Mutating a nanobody against shikimate kinase

The target was shikimate kinase from Corynebacterium glutamicum.

Target sequence: MLLPIVVLVGLPGAGKSTIGRRLARALNTELVDSDELIERATGKACGAVFSELGEPAFRELEAIHVAEALKSSGVVSLGGGSVLTESTRELLKGQDVVWIDVPVEEGIRRTANERSRPVLQAADPAEHYRNLVKVRTPLYEEVATYRLRTNNRSPQQVVAAVLHHLEID

Starting nanobody, numbered sequentially along the chain: QVQLQESGGGLVQAGGSLRLSCAASGTTFAGYNLGWYRQAPGKQREWVAGILSKGATIYADFVKGRFTISRDNAKNTVFLQMNSLKPEDTAVYYCNRISSNPNSADLPWGKGTQVTVSS

This is the structural model for those sequences.
Amino acid sequence: MLLPIVVLVGLPGAGKSTIGRRLARALNTELVDSDELIERATGKACGAVFSELGEPAFRELEAIHVAEALKSSGVVSLGGGSVLTESTRELLKGQDVVWIDVPVEEGIRRTANERSRPVLQAADPAEHYRNLVKVRTPLYEEVATYRLRTNNRSPQQVVAAVLHHLEID
Amino acid sequence: QVQLQESGGGLVQAGGSLRLSCAASGTTFAGYNLGWYRQAPGKQREWVAGILSKGATIYADFVKGRFTISRDNAKNTVFLQMNSLKPEDTAVYYCNRISSNPNSADLPWGKGTQVTVSS
């Protein structure tokens, strides 16, 4: 039975894709990204899938691809809303889950410049992002084995911190 | 043994319609997400439409508005209603369960059903 080396979770703008790619390279393994699995399965950008299906159906599809991603032996990056699904939170128990915790104002700034994300289509994107923080922070706390705050750290420093965490035991 | 059997293809003029069916034996469609795919000569197989286990539908951009996917779990069958057909829709059409593993098909592919659209 294969298990991930590490699972990355966190809000939009946390840099999970950049960190995940660098981490996979450093560990000489692959990155499996649940949003990319959805994109490969449907041939559509993940935001377009979300818009067409609506959130409840998107979470249903997402949960299947998250479950598959978690069977891999590499670095796994999960879409920011995946923790809303209870079955996903159950699968994360016993896994090494790193929460890439970006400061709220940094997350707002980063997502303001990324127009493909649903948060950028809200009437008040900053307020919407703050609501995401409020709703999802308890869920990241529930699933994470390591909360890595990224303020004042480069992607390279974040990767180094994750690698250090993985070598503790 | 698991088998997928596609049917309903044929030759039609541009602007015409066809209804494809795909029945499964040796497995169940209920509880699974299902998809239609197509493969033209010399091209890779591509996703066309999907229907989730609870009925939500999603379509490739190139067929949006012209095709409708549906399912009948009691008959273990998935359908594709194809309207306003274009010559570019000419391909062999296949069904499958939507694979959670992007490197492999979920079930063994059937023979497919040929759709040919004349200009």

All structures and binding effects described here were computed predictions, and none was measured.

1. Asparagine in place of Tyr59, in the nanobody's CDR2, made predicted binding much weaker than in the starting design. Tyr59 had formed backbone hydrogen bonds with the target's Lys44 and Glu52, and the mutant could not be placed on the target with confidence. Backbone bonds need not depend on a particular side chain, so the ring may have helped by holding this stretch of the nanobody in position. The starting design was kept.

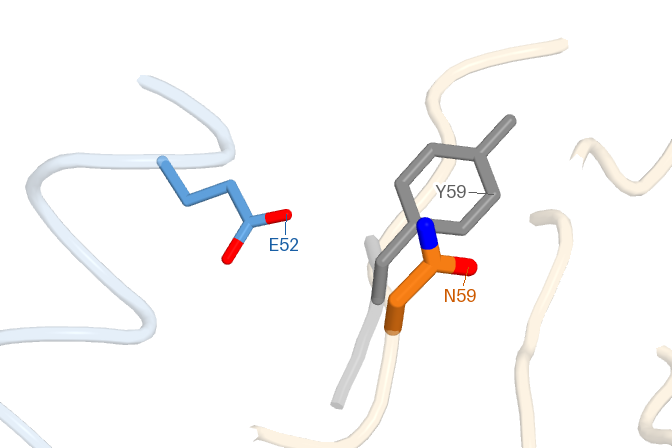
Asparagine in place of Tyr59 near target Glu52, with the old side chain in gray, the new one in orange and the target in blue. Each close-up shows one of several predicted models, with close polar atoms joined by dashes; the text counts only contacts that most of the models share.

2. Two CDR3 mutations, tryptophan in place of Ser99 and arginine in place of Asn101, together weakened predicted binding greatly against the starting design. Ser99 had only grazed the target's Ala41 and His65, while Asn101 had rested against its Glu68. No reliable binding mode emerged for the double mutant, and it was dropped. Arginine can pair with glutamate, but the added bulk may have crowded the loop; neither mutation could be blamed individually.

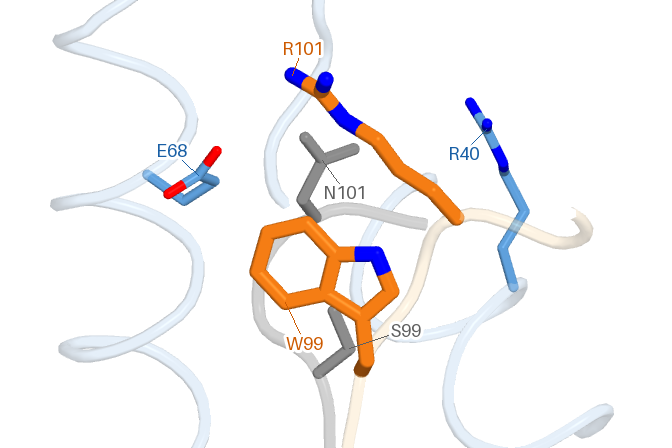
Tryptophan in place of Ser99 and arginine in place of Asn101, overlaid on the earlier design's pose beside target Arg40 and Glu68.

3. With glycine in place of Ser99, predicted binding was far weaker than at the start. The complex became uncertain, which the serine's faint contacts with target Ala41 and His65 did little to explain. Glycine gives a backbone more freedom and may have loosened CDR3. The serine stayed.

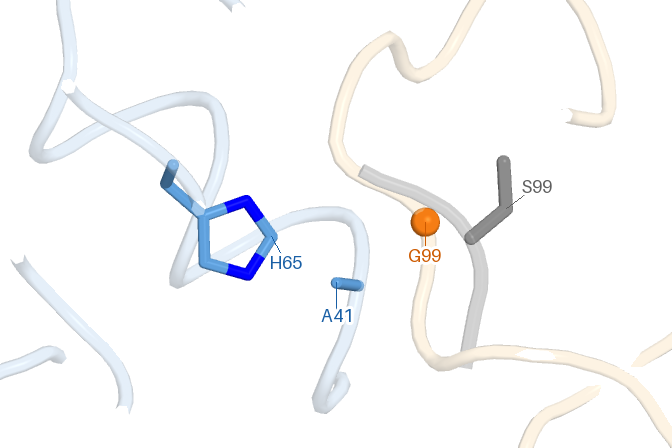
Glycine in place of Ser99, with target Ala41 and His65.

4. Arginine in place of Asn33, in CDR1, gave much weaker predicted binding. The asparagine had lain just within reach of the target's Glu60, Leu61 and Ile64, whereas the arginine design had no dependable docking position. The nearby glutamate offered an opposite charge, but there was perhaps too little room for so long a side chain. The starting sequence remained the best design so far.

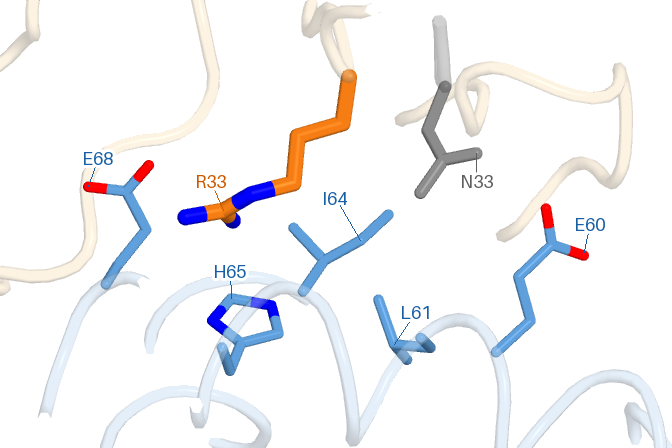
Arginine in place of Asn33, with target Glu60, Leu61, Ile64, His65 and Glu68.

5. Tyrosine in place of Ile98, in CDR3, strengthened predicted binding over the starting design. Isoleucine had scarcely reached the target's Ala41, but tyrosine packed against Leu61, Ile64 and His65 on a target helix and hydrogen-bonded to that histidine. Its ring seemed well suited to covering the two aliphatic side chains while offering a polar group to their neighbor.

Elsewhere, the nanobody's Asn33 settled against target Ile64, its Ser53 gained a backbone hydrogen bond to target Glu60, and its Ser100 switched hydrogen-bond partners from target Glu68 to His65. Packing was lost between nanobody Trp47 and target Lys44, and between nanobody Asn101 and target Glu68. Tyr98 was carried forward.

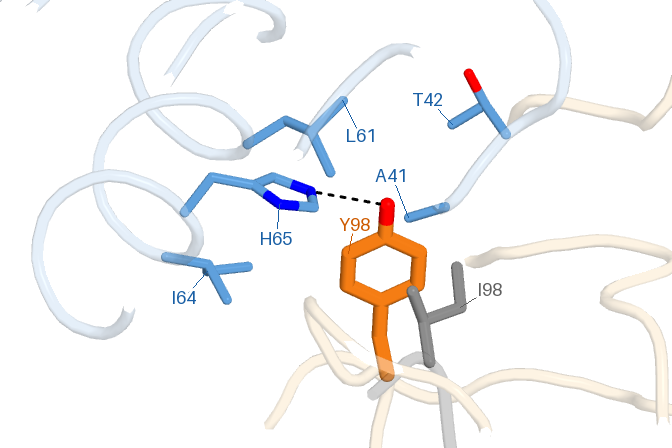
Tyrosine in place of Ile98, with target Ala41, Thr42, Leu61, Ile64 and His65.

6. With isoleucine in place of Leu52, in CDR2, predicted binding was stronger than in the best design so far. In that design the leucine had touched the target's Ala57 and Glu60. Isoleucine kept both contacts and added target Leu53 and Leu61, although the nanobody's Ser53 lost its backbone hydrogen bond to Glu60. Branching closer to the backbone apparently fitted this largely nonpolar patch better, and Ile52 was retained alongside Tyr98.

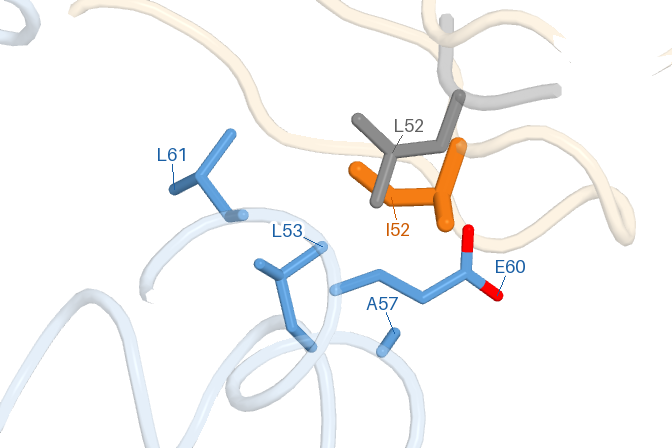
Isoleucine in place of Leu52, with target Leu53, Ala57, Glu60 and Leu61.

7. Proline in place of Ala105, in CDR3, left predicted binding far weaker than in the best design so far. Neither residue made a lasting contact with the target, so the effect was presumably indirect, perhaps through proline reshaping the loop. The nanobody's Asn33 and Tyr98 both lost their packing against target Ile64, and its Tyr59 lost the backbone hydrogen bond to target Glu52. Its Asp61 also came close to that glutamate, bringing two negative charges together. The mutation was discarded.

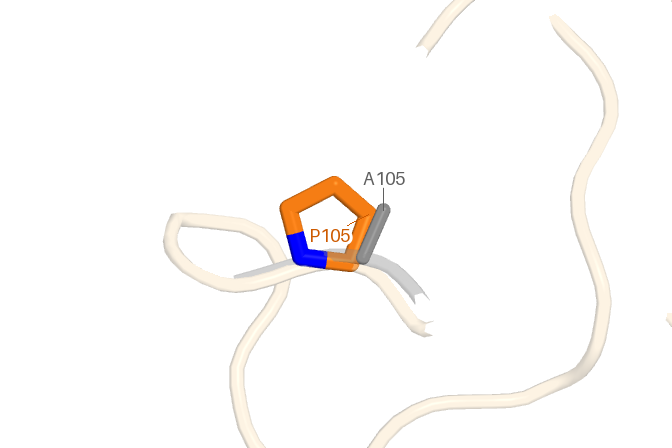
Proline in place of Ala105, with no target residue near enough to be shown.

8. Proline in place of Asn33 and valine in place of Ile52 together made predicted binding stronger. Pro33 kept the asparagine's contact with target Ile64 and also packed against Glu60. The smaller Val52 held only target Ala57, giving up Leu53, Glu60 and Leu61, while the nanobody's Ser53 regained its backbone hydrogen bond to Glu60. Proline's compact ring may have sat well against the helix, but the two contributions could not be separated. Both mutations joined Tyr98 in the new best design so far.

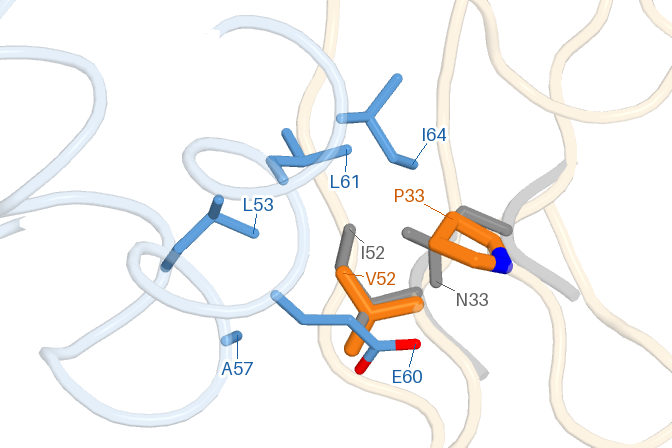
Proline in place of Asn33 and valine in place of Ile52, with target Leu53, Ala57, Glu60, Leu61 and Ile64.

9. Glycine in place of Ser100, in CDR3, weakened predicted binding relative to the best design so far. Serine had hydrogen-bonded to the target's His65 and packed against both His65 and Glu68. Glycine merely brushed those residues and target Ile64. The small hydroxyl-bearing side chain probably suited this polar part of the helix, though extra loop flexibility could also have contributed. Ser100 was kept.

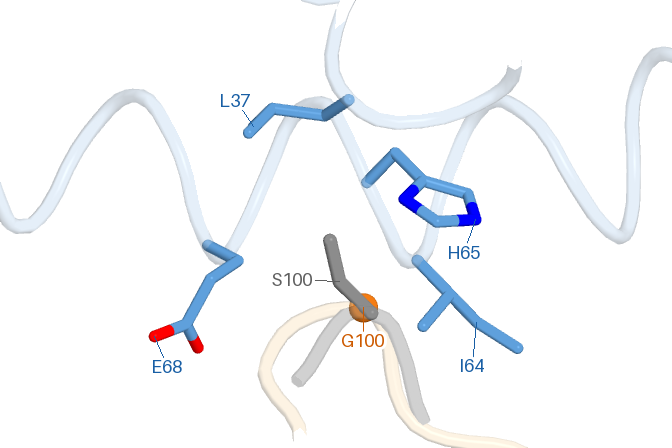
Glycine in place of Ser100, with target Leu37, Ile64, His65 and Glu68.

10. With glycine in place of Tyr98, predicted binding became much weaker. The mutation removed the whole side chain that had covered target Leu61, Ile64 and His65 and bonded to the histidine, and no convincing complex remained. This suggested that the tyrosine had become an anchor for the interface. The best design so far was unchanged.

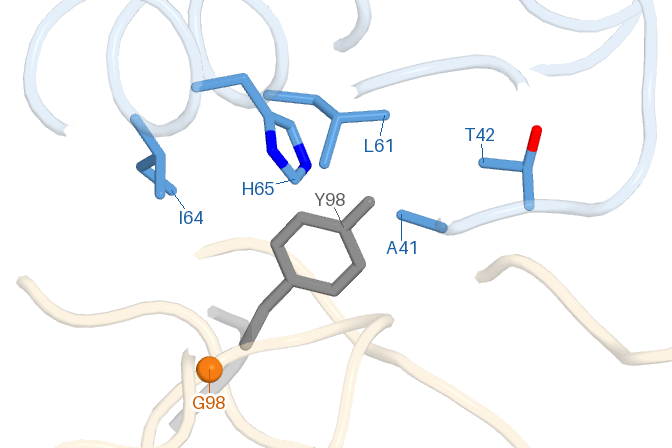
Glycine in place of Tyr98, with target Ala41, Thr42, Leu61, Ile64 and His65.

11. Arginine in place of Pro33 sharply weakened predicted binding compared with the best design so far. Proline had nestled against the target's Glu60 and Ile64, but with arginine the nanobody's placement was unresolved, as in design 4. Arginine had now fared poorly in two backgrounds, which pointed to a poor fit for its long, charged side chain beyond any loss of proline's rigidity. Pro33 stayed.

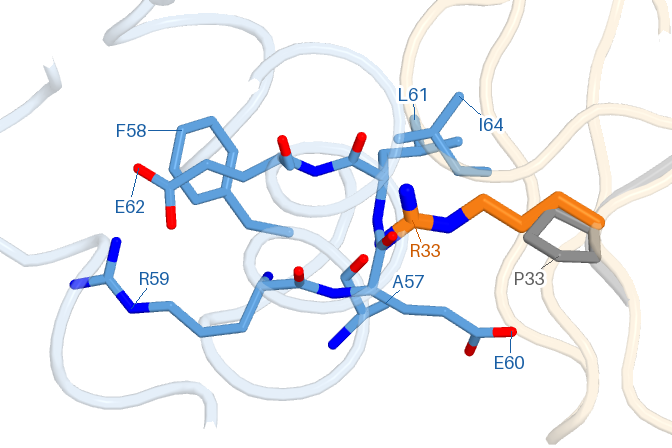
Arginine in place of Pro33, superimposed on the earlier design's pose, with target residues including Ala57, Glu60, Leu61 and Ile64.

12. Tryptophan in place of Tyr59, combined with threonine in place of Ser99, left predicted binding about level with the best design so far. Trp59 kept the backbone hydrogen bond to target Lys44 but lost the one to Glu52, and Thr99, like the serine, only skimmed target Ile64. The nanobody's Val52 gained packing against target Glu60 and Leu61, and its Asp61 against target Lys44. Gains and losses may have balanced, and the result was consistent with an aromatic ring being useful at position 59. Neither mutation was carried forward.

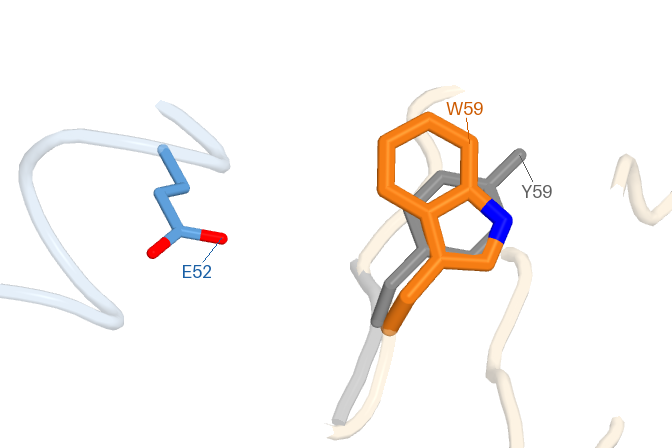
Tryptophan in place of Tyr59, with target Glu52.

13. Asparagine in place of Tyr98 produced far weaker predicted binding than the best design so far. The tyrosine's well-defined seat on target Leu61, Ile64 and His65 gave way to a complex that could not be modelled reliably. Asparagine can form hydrogen bonds, but it was probably too short and too polar to cover the same surface. It was not kept.

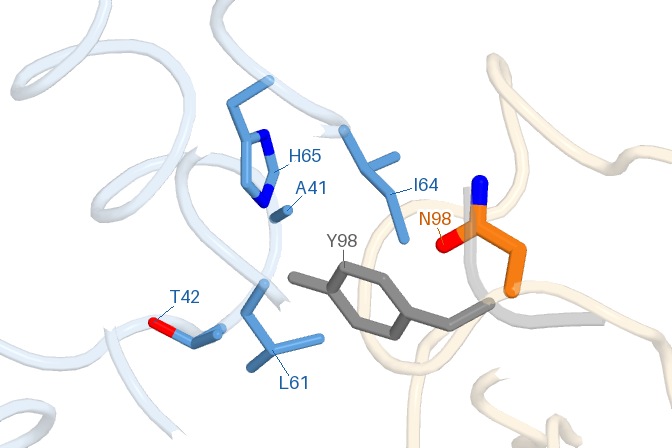
Asparagine in place of Tyr98, laid over the earlier design's pose, with target Ala41, Thr42, Leu61, Ile64 and His65.

14. Alanine in place of Val52 made little difference to predicted binding. Both residues packed against the target's Ala57, so valine's extra methyl groups seemed to add little in this background. The valine version remained the best design so far.

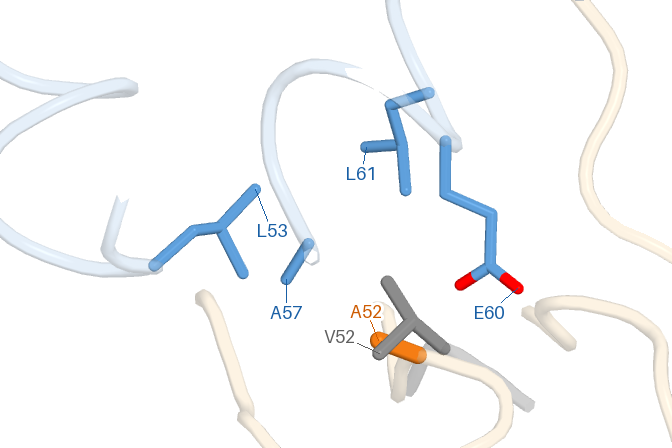
Alanine in place of Val52, with target Leu53, Ala57, Glu60 and Leu61.

15. With phenylalanine in place of Tyr98, predicted binding was much weaker than in the best design so far. The ring still met target Leu61 and now touched Thr42, but it lost its packing against Ile64 and His65 along with the hydrogen bond. The nanobody's Ser100 also lost its hydrogen bond to target His65 and its packing against Glu68. Since only a hydroxyl had been removed, that group probably positioned the ring and helped steady the neighboring loop. The tyrosine was retained.

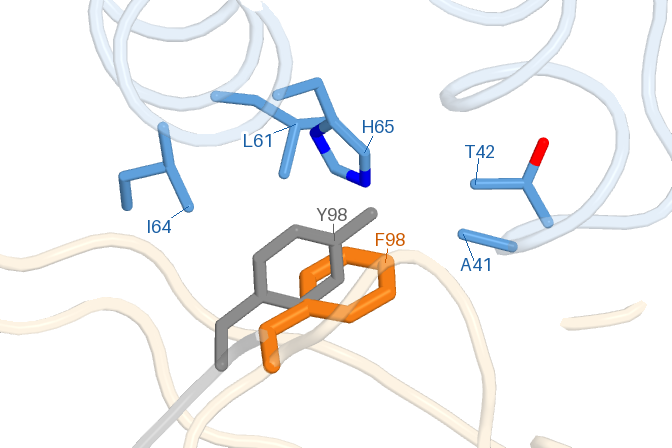
Phenylalanine in place of Tyr98, with target Ala41, Thr42, Leu61, Ile64 and His65.

The best design overall was design 8, with proline in place of Asn33, valine in place of Leu52 and tyrosine in place of Ile98. Its predicted binding was much stronger than that of the starting nanobody, and its interface was modelled with confidence.

Final sequence: QVQLQESGGGLVQAGGSLRLSCAASGTTFAGYPLGWYRQAPGKQREWVAGIVSKGATIYADFVKGRFTISRDNAKNTVFLQMNSLKPEDTAVYYCNRYSSNPNSADLPWGKGTQVTVSS

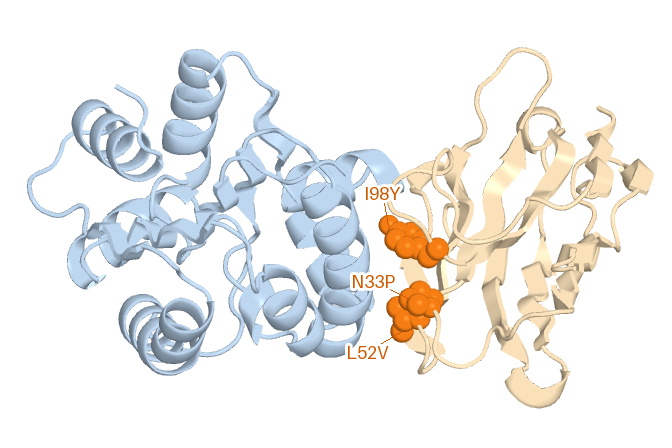
The whole final complex, with the target in pale blue, the nanobody in pale orange and the side chains that differ from the start as orange spheres.

For this target, the predictions favored a binder that covered the helical face running from Glu60 to Glu68, pairing nonpolar packing with well-placed hydrogen bonds. Nanobody position 98 did best with tyrosine, its ring against target Leu61 and Ile64 and its hydroxyl apparently engaging His65. Serine at nanobody position 100 bonded to the same histidine. Compact side chains suited the nanobody's other changed sites: proline at 33, introduced only as part of a pair, and valine or alanine at 52 alongside it.

The rest of the modelled interface came from the nanobody's Ser53 bonding to target Glu60, its Trp47 resting on target Thr42, and its Ile58 packing against target Lys44, Val49, Glu52 and Leu53. Its Asp61 formed a salt bridge with target Lys44. Those positions were never varied, whereas at nanobody position 59, which made backbone hydrogen bonds, the predictions leaned toward an aromatic residue. They argued against arginine at nanobody position 33, asparagine at 59, glycine at 98, 99 or 100, asparagine or phenylalanine at 98, proline at 105, and tryptophan at 99 combined with arginine at 101.